# Fitting an antibody to a mixed surface on a DUF2922 protein

How does an antibody cover greasy side chains when charged ones lie right beside them? Burying hydrocarbon is generally favorable, but stripping water from an unpaired charge is costly. Our target, a DUF2922 domain-containing protein from Lactobacillaceae, poses this problem across a surface of helix, strand and loop.

Target: MAKKVLKLVFKNAKEKSKMITIADPKEGLSKEVVQESMTKIAATKAFTKDEVVLYDSVDSAKYYTTQADEIFDNEAE

Starting antibody Fv: VH: QVQLQESGPGLVKPSETLSLTCTVSGSSLDIYFWHWVRQPPGKGLEGLGVILFGPLTYYNSALMSRVTISKDNSKSQVSLKMSSLTAADTAVYYCARQPIPYGIDVWGQGTTVTVSS VL: DIQMTQSPSSLSASLGDRVTISCSASQGIDGDLNWYQQKPDGTVKLLIYYADDLESGVPSRFSGSGSGTDYTLTISSLQPEDIATYYCQQEYIIPYTFGGGTKLEIK

The predicted pose of the binder on its target:
Amino acid sequence: MAKKVLKLVFKNAKEKSKMITIADPKEGLSKEVVQESMTKIAATKAFTKDEVVLYDSVDSAKYYTTQADEIFDNEAE
Amino acid sequence: QVQLQESGPGLVKPSETLSLTCTVSGSSLDIYFWHWVRQPPGKGLEGLGVILFGPLTYYNSALMSRVTISKDNSKSQVSLKMSSLTAADTAVYYCARQPIPYGIDVWGQGTTVTVSS
Amino acid sequence: DIQMTQSPSSLSASLGDRVTISCSASQGIDGDLNWYQQKPDGTVKLLIYYADDLESGVPSRFSGSGSGTDYTLTISSLQPEDIATYYCQQEYIIPYTFGGGTKLEIK
């Protein structure tokens, strides 16, 4: 069975990626709403760790799906 | 400073719908995650769900068919609705604010809800 | 969902004791672990975020450590006001989940 997560990806002030990960996300999220919301978060510059702004700019929002298709399983007895 | 105050009925009957309101002062509702968390008598904290921004809400998988969380920016309110109540839903209900990602930094005082005939 | 297991479920200790509370996650959570204190009157406060960072205003006798799946909260010298129930919470993936709690009493 496929597992799906939503990853909201930002760049911090040092150009490293920071992610918010959501399990079993709702489908049908509009690009415009997600992008607008992430832009508001980044625009605040309010969230820092060790003097680095954690959410400095918006990078992407992605659904990430993992699927395992079994060929055989010796323990399935 | 930032204050969260839960309000709603203290006593509700089984099969009815619970409606709770969290009134937020001293904080914008934007850019924060807003949680509802409950604690049955003598038990631990159980997250009910979270609203991130309008269409993006996530619920405890055991409760997702019965729970709705919404927010109204113009009234500075976060709301919880829970249908089909049973005695097992008796608990203290908290609203809580989370700056992302940072831990829940502000908790309401909690409101007690008793589900009884 | 990620299961969070706390041990012990309750603990009795003397004033001045070093107290350690454990929290274990069902999968690696990369240090995204918070600790909360719930006083007997029901008020809840954030103590530690990101496994080992103290929230502003929290006494330095509180510390956190751990990585991967295993995390600890330590109180270096127990004080009377530390009577509370302590909860861990993972912040690695939504839905964020809490441990079952550890009730701390003074004997």

Numbering runs sequentially along each chain. Antibody residues are marked heavy or light, and the reference is the best design so far. All structures and changes in binding here are predictions, not measurements.

## The heavy-chain loops

Is predicted binding preserved, improved or reduced by heavy Thr57Met?

Result: preserved, and the reference stays. In CDR-H2, threonine makes no lasting contact, and methionine only grazes target Lys26. Heavy Tyr32 leaves target Phe47, without apparent cost.

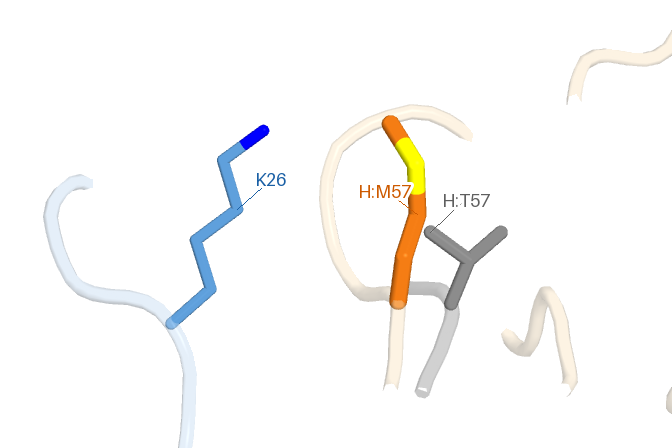
Heavy Thr57Met near target Lys26, with the old side chain gray, the new one orange and the target blue. These views use one predicted model apiece and draw its polar contacts as dashes; the text follows the consensus of the predictions, so the two can differ.

How does a variant with heavy Ile31Leu and Ile100Leu compare?

Result: it probably matches the reference, which we keep. In CDR-H1, position 31 retains target Lys40 but loses Thr44. In CDR-H3, position 100 retains target Ile41 but loses Ile20. The salt bridge from heavy Asp30 to target Lys40 also goes, while heavy Pro101 picks up target Ile20, so gains and losses may cancel.

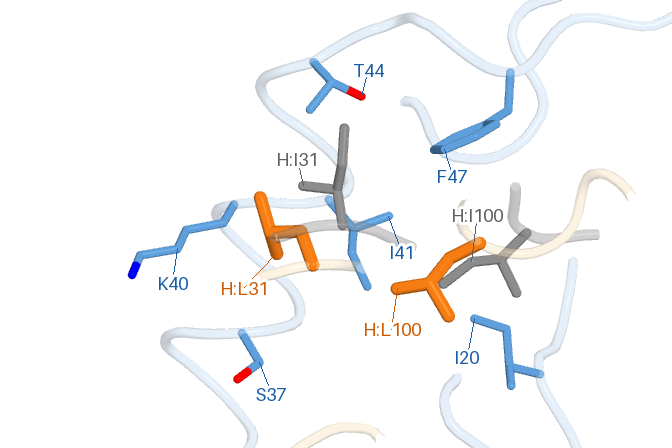
Heavy Ile31Leu and Ile100Leu with target Ile20, Lys40, Ile41 and Thr44.

Is heavy Leu56Arg likely to make the antibody stickier?

Result: no, likely less sticky. Leucine rests against target Leu29, whereas the arginine variant cannot be placed reliably. A long, charged side chain presumably suits this greasy spot poorly.

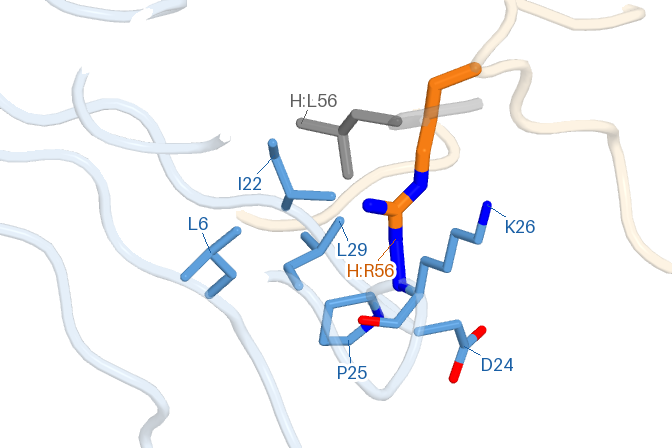
Heavy Leu56Arg near target Ile22, Lys26 and Leu29.

## CDR-H2 and the target helix

In which direction does heavy Phe53Pro push binding?

Result: upward in the prediction, giving a new reference. Phenylalanine lies against target Leu8 and Ser37. With proline the antibody shifts, and position 53 meets target Lys40 and Ile41 and makes a backbone hydrogen bond with Ser37. Heavy Leu56 gains such a bond with Ser37 too, although contacts with target Ile20 and Ile22 are lost elsewhere. The compact, rigid ring may seat the loop better against the helix.

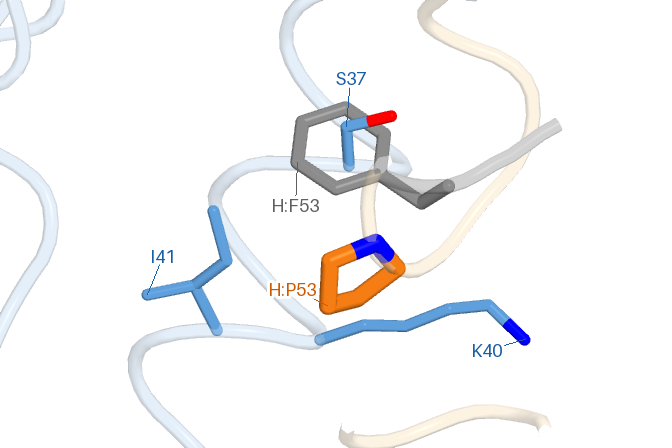
Heavy Phe53Pro with target Ser37, Lys40 and Ile41, the old antibody laid onto the new pose.

Do heavy Leu52Ile and Pro55Glu together preserve, improve or reduce binding?

Result: predicted binding is reduced. Heavy Leu52 only brushes target Leu8 and Ile41, while heavy Pro55 sits on target Val33 and Glu36. The variant's position is uncertain. Repulsion between glutamates is plausible, but we cannot separate the two mutations.

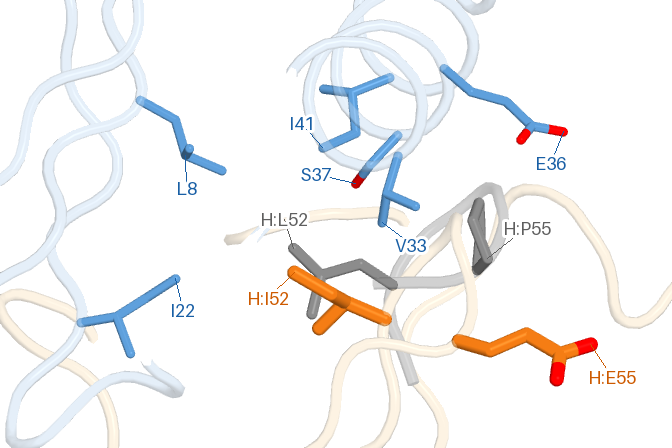
Heavy Leu52Ile and Pro55Glu near target Leu8, Val33, Glu36 and Ile41.

How does heavy Gly54Ala fare against the reference?

Result: it probably underperforms. Glycine just skims target Ser37 and Lys40, and alanine yields no dependable model of the complex. Perhaps the loop needs backbone angles that favor glycine, or lacks room for a methyl group.

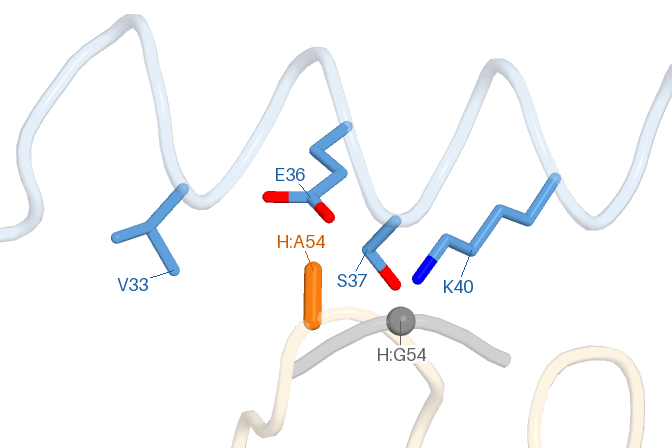
Heavy Gly54Ala beside target Ser37 and Lys40.

Would heavy Pro53Ser make for a stickier antibody?

Result: no, it is likely less sticky. Proline nestles against target Lys40 and Ile41, but serine leaves the docking unresolved. Since proline beats both bulky phenylalanine and small serine, its ring shape probably matters more than size alone.

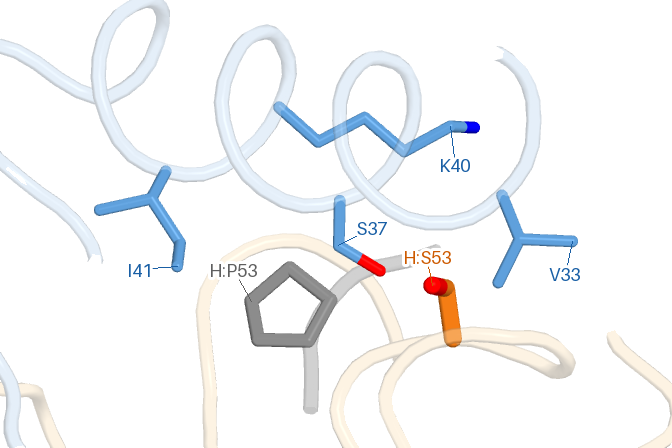
Heavy Pro53Ser near target Ser37, Lys40 and Ile41, the variant laid onto the earlier pose.

## Between the helix and the aromatic loop

Which way does heavy Pro99Val move binding?

Result: upward, as modelled, and valine is carried forward. Both residues contact target Phe47 from CDR-H3, and neighboring heavy Ile100 actually loses its hold on target Ile41 and Phe47. The contacts do not explain this gain.

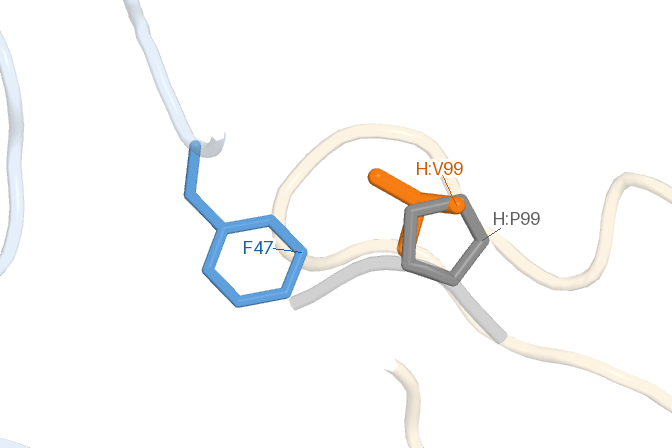
Heavy Pro99Val against target Phe47.

Is binding preserved, improved or reduced with heavy Pro55Asp?

Result: sharply reduced in the prediction. Aspartate gives up proline's contacts with target Val33 and Glu36, and heavy Leu56 loses target Leu8, Leu29 and its bond with Ser37. Both variants with an acid here fare worse, suggesting that a negative charge near Glu36, or the missing ring, unsettles the loop.

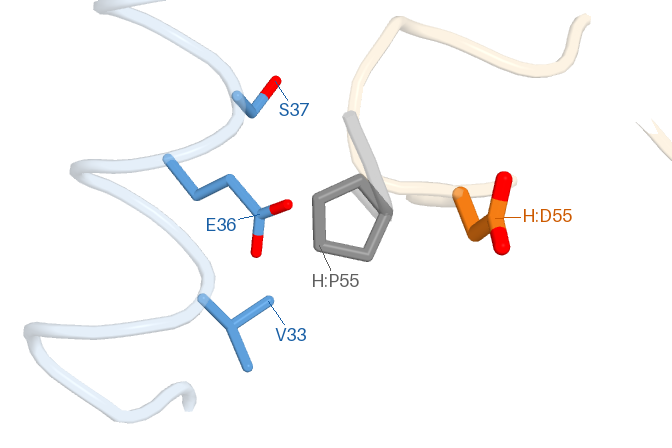
Heavy Pro55Asp near target Val33, Glu36 and Ser37.

How does heavy Phe33His measure up?

Result: it probably falls far below the reference. This CDR-H1 phenylalanine only lightly meets target Ile20 and Ile41, yet histidine leaves no trustworthy pose. The nonpolar ring may support the surrounding loops, a role its target contacts would not reveal.

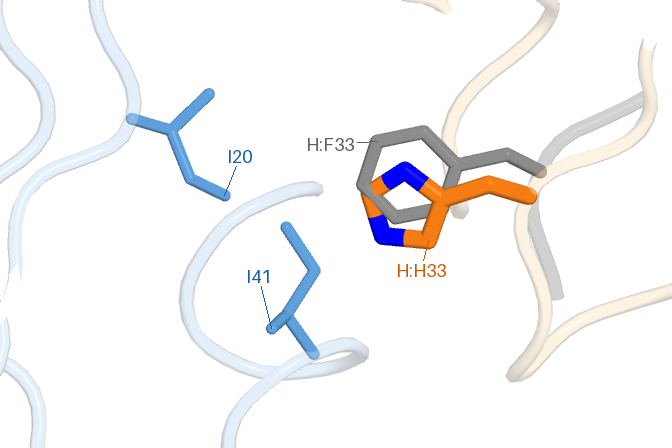
Heavy Phe33His near target Ile20 and Ile41.

Are heavy Ile31Asp and light Ile93Val likely to add stickiness?

Result: yes, likely much stickier, and both enter the reference. Heavy Asp31 stays against target Thr44 and adds a backbone hydrogen bond with it. Light Val93, in CDR-L3, keeps isoleucine's contact with target Thr21. Heavy Tyr32 now reaches target Ala46, and heavy Pro53 reaches target Phe47. The new bond may help, but neither mutation is tested alone.

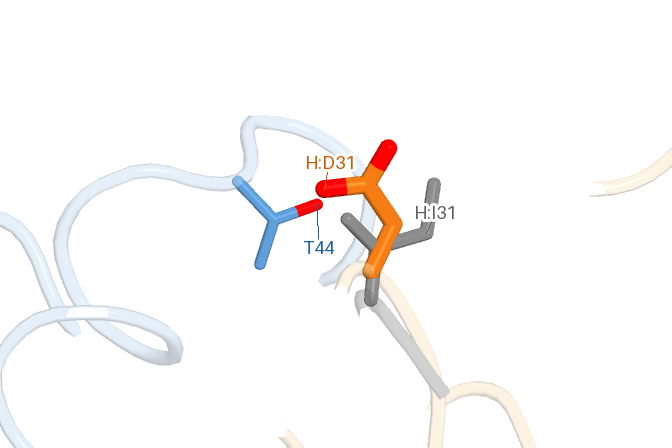
Heavy Ile31Asp beside target Thr44.

Where does heavy Ile100Pro send binding?

Result: steeply downward, by prediction. Isoleucine now spans target Phe47 and Tyr55, while proline keeps only Phe47. The new contacts of heavy Asp31 and Tyr32 disappear, despite gains around target Ala23 and Lys26. Leucine is tolerated here in the earlier paired variant, so proline's shorter reach or constrained backbone may be responsible.

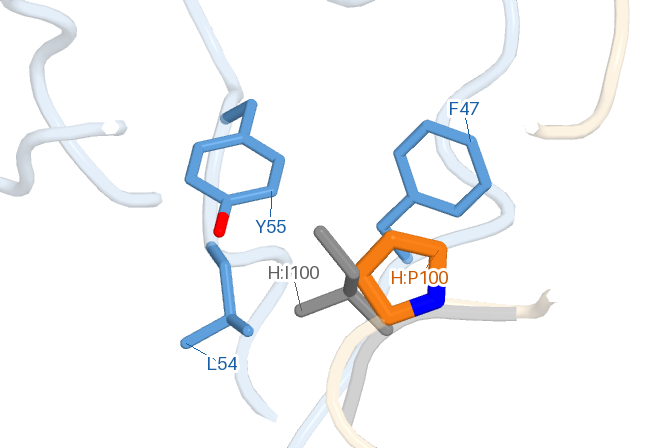
Heavy Ile100Pro with target Phe47, Leu54 and Tyr55.

## CDR-L3 and the heavy-chain hydrophobic contacts

Does light Tyr92Asn preserve, improve or reduce binding?

Result: predicted binding is preserved, so the reference stands. Tyrosine has no persistent target contact, and asparagine merely brushes target Thr21. This position appears peripheral.

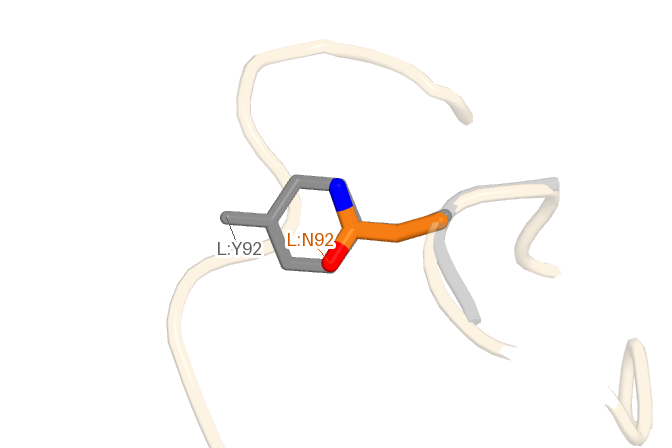
Light Tyr92Asn, with no target residue close enough to be drawn.

How does heavy Phe33His compare in the current reference?

Result: it probably underperforms by a wide margin. Phenylalanine now lies against target Phe47, and the histidine variant again cannot be docked with confidence. A smaller, more polar ring seems a poor substitute in either setting.

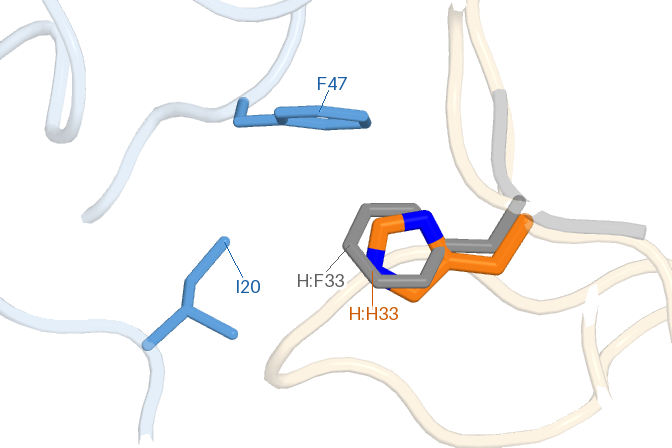
Heavy Phe33His near target Ile20 and Phe47.

Is heavy Leu56His likely to make the antibody stickier?

Result: no, likely far less sticky. Leucine contacts target Leu29, Val33 and Ser37, with a backbone hydrogen bond to Ser37. With histidine, no clear binding arrangement emerges. Together with arginine, this suggests that the patch prefers hydrocarbon to polar groups.

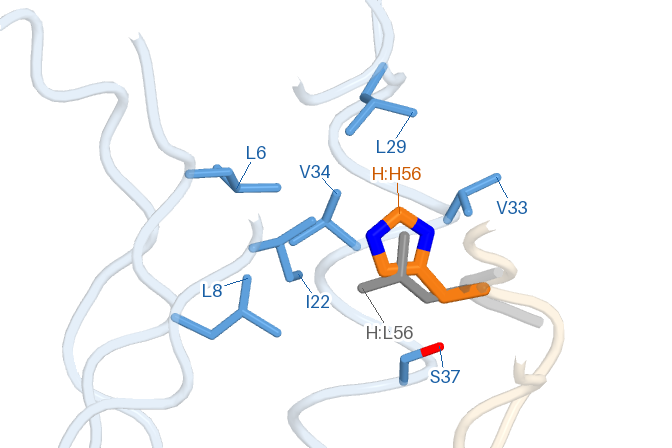
Heavy Leu56His among target Leu29, Val33 and Ser37.

## The whole interface

The best design carries heavy Ile31Asp, Phe53Pro and Pro99Val with light Ile93Val. It is predicted to bind far better than the start, with a confidently modelled interface.

Final design: VH: QVQLQESGPGLVKPSETLSLTCTVSGSSLDDYFWHWVRQPPGKGLEGLGVILPGPLTYYNSALMSRVTISKDNSKSQVSLKMSSLTAADTAVYYCARQVIPYGIDVWGQGTTVTVSS VL: DIQMTQSPSSLSASLGDRVTISCSASQGIDGDLNWYQQKPDGTVKLLIYYADDLESGVPSRFSGSGSGTDYTLTISSLQPEDIATYYCQQEYVIPYTFGGGTKLEIK

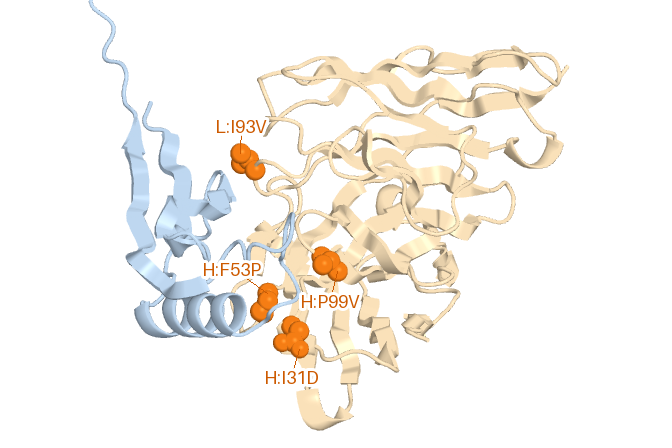
The final complex, with the target pale blue, the antibody pale orange and the changed side chains as orange spheres.

What, then, does this target want? Along its helix, the predictions favor heavy Pro53, Gly54 and Pro55 for loop shape, followed by nonpolar Leu56 against target Leu29 and Val33. Around target Phe47, they favor hydrophobic side chains: heavy Phe33, Val99 and Ile100, with Ile100 also reaching target Tyr55.

Polar contacts complete the model. Heavy Asp30 pairs with target Lys40, heavy Asp31 bonds with target Thr44, and light Ile94 joins backbone to backbone with target Thr21 and Ala23. Heavy 57 and light 92 tolerate the changes tried.

The predictions argue against acids at heavy 55, arginine or histidine at heavy 56, histidine at heavy 33 and proline at heavy 100, and against giving up the proline and glycine at heavy 53 and 54.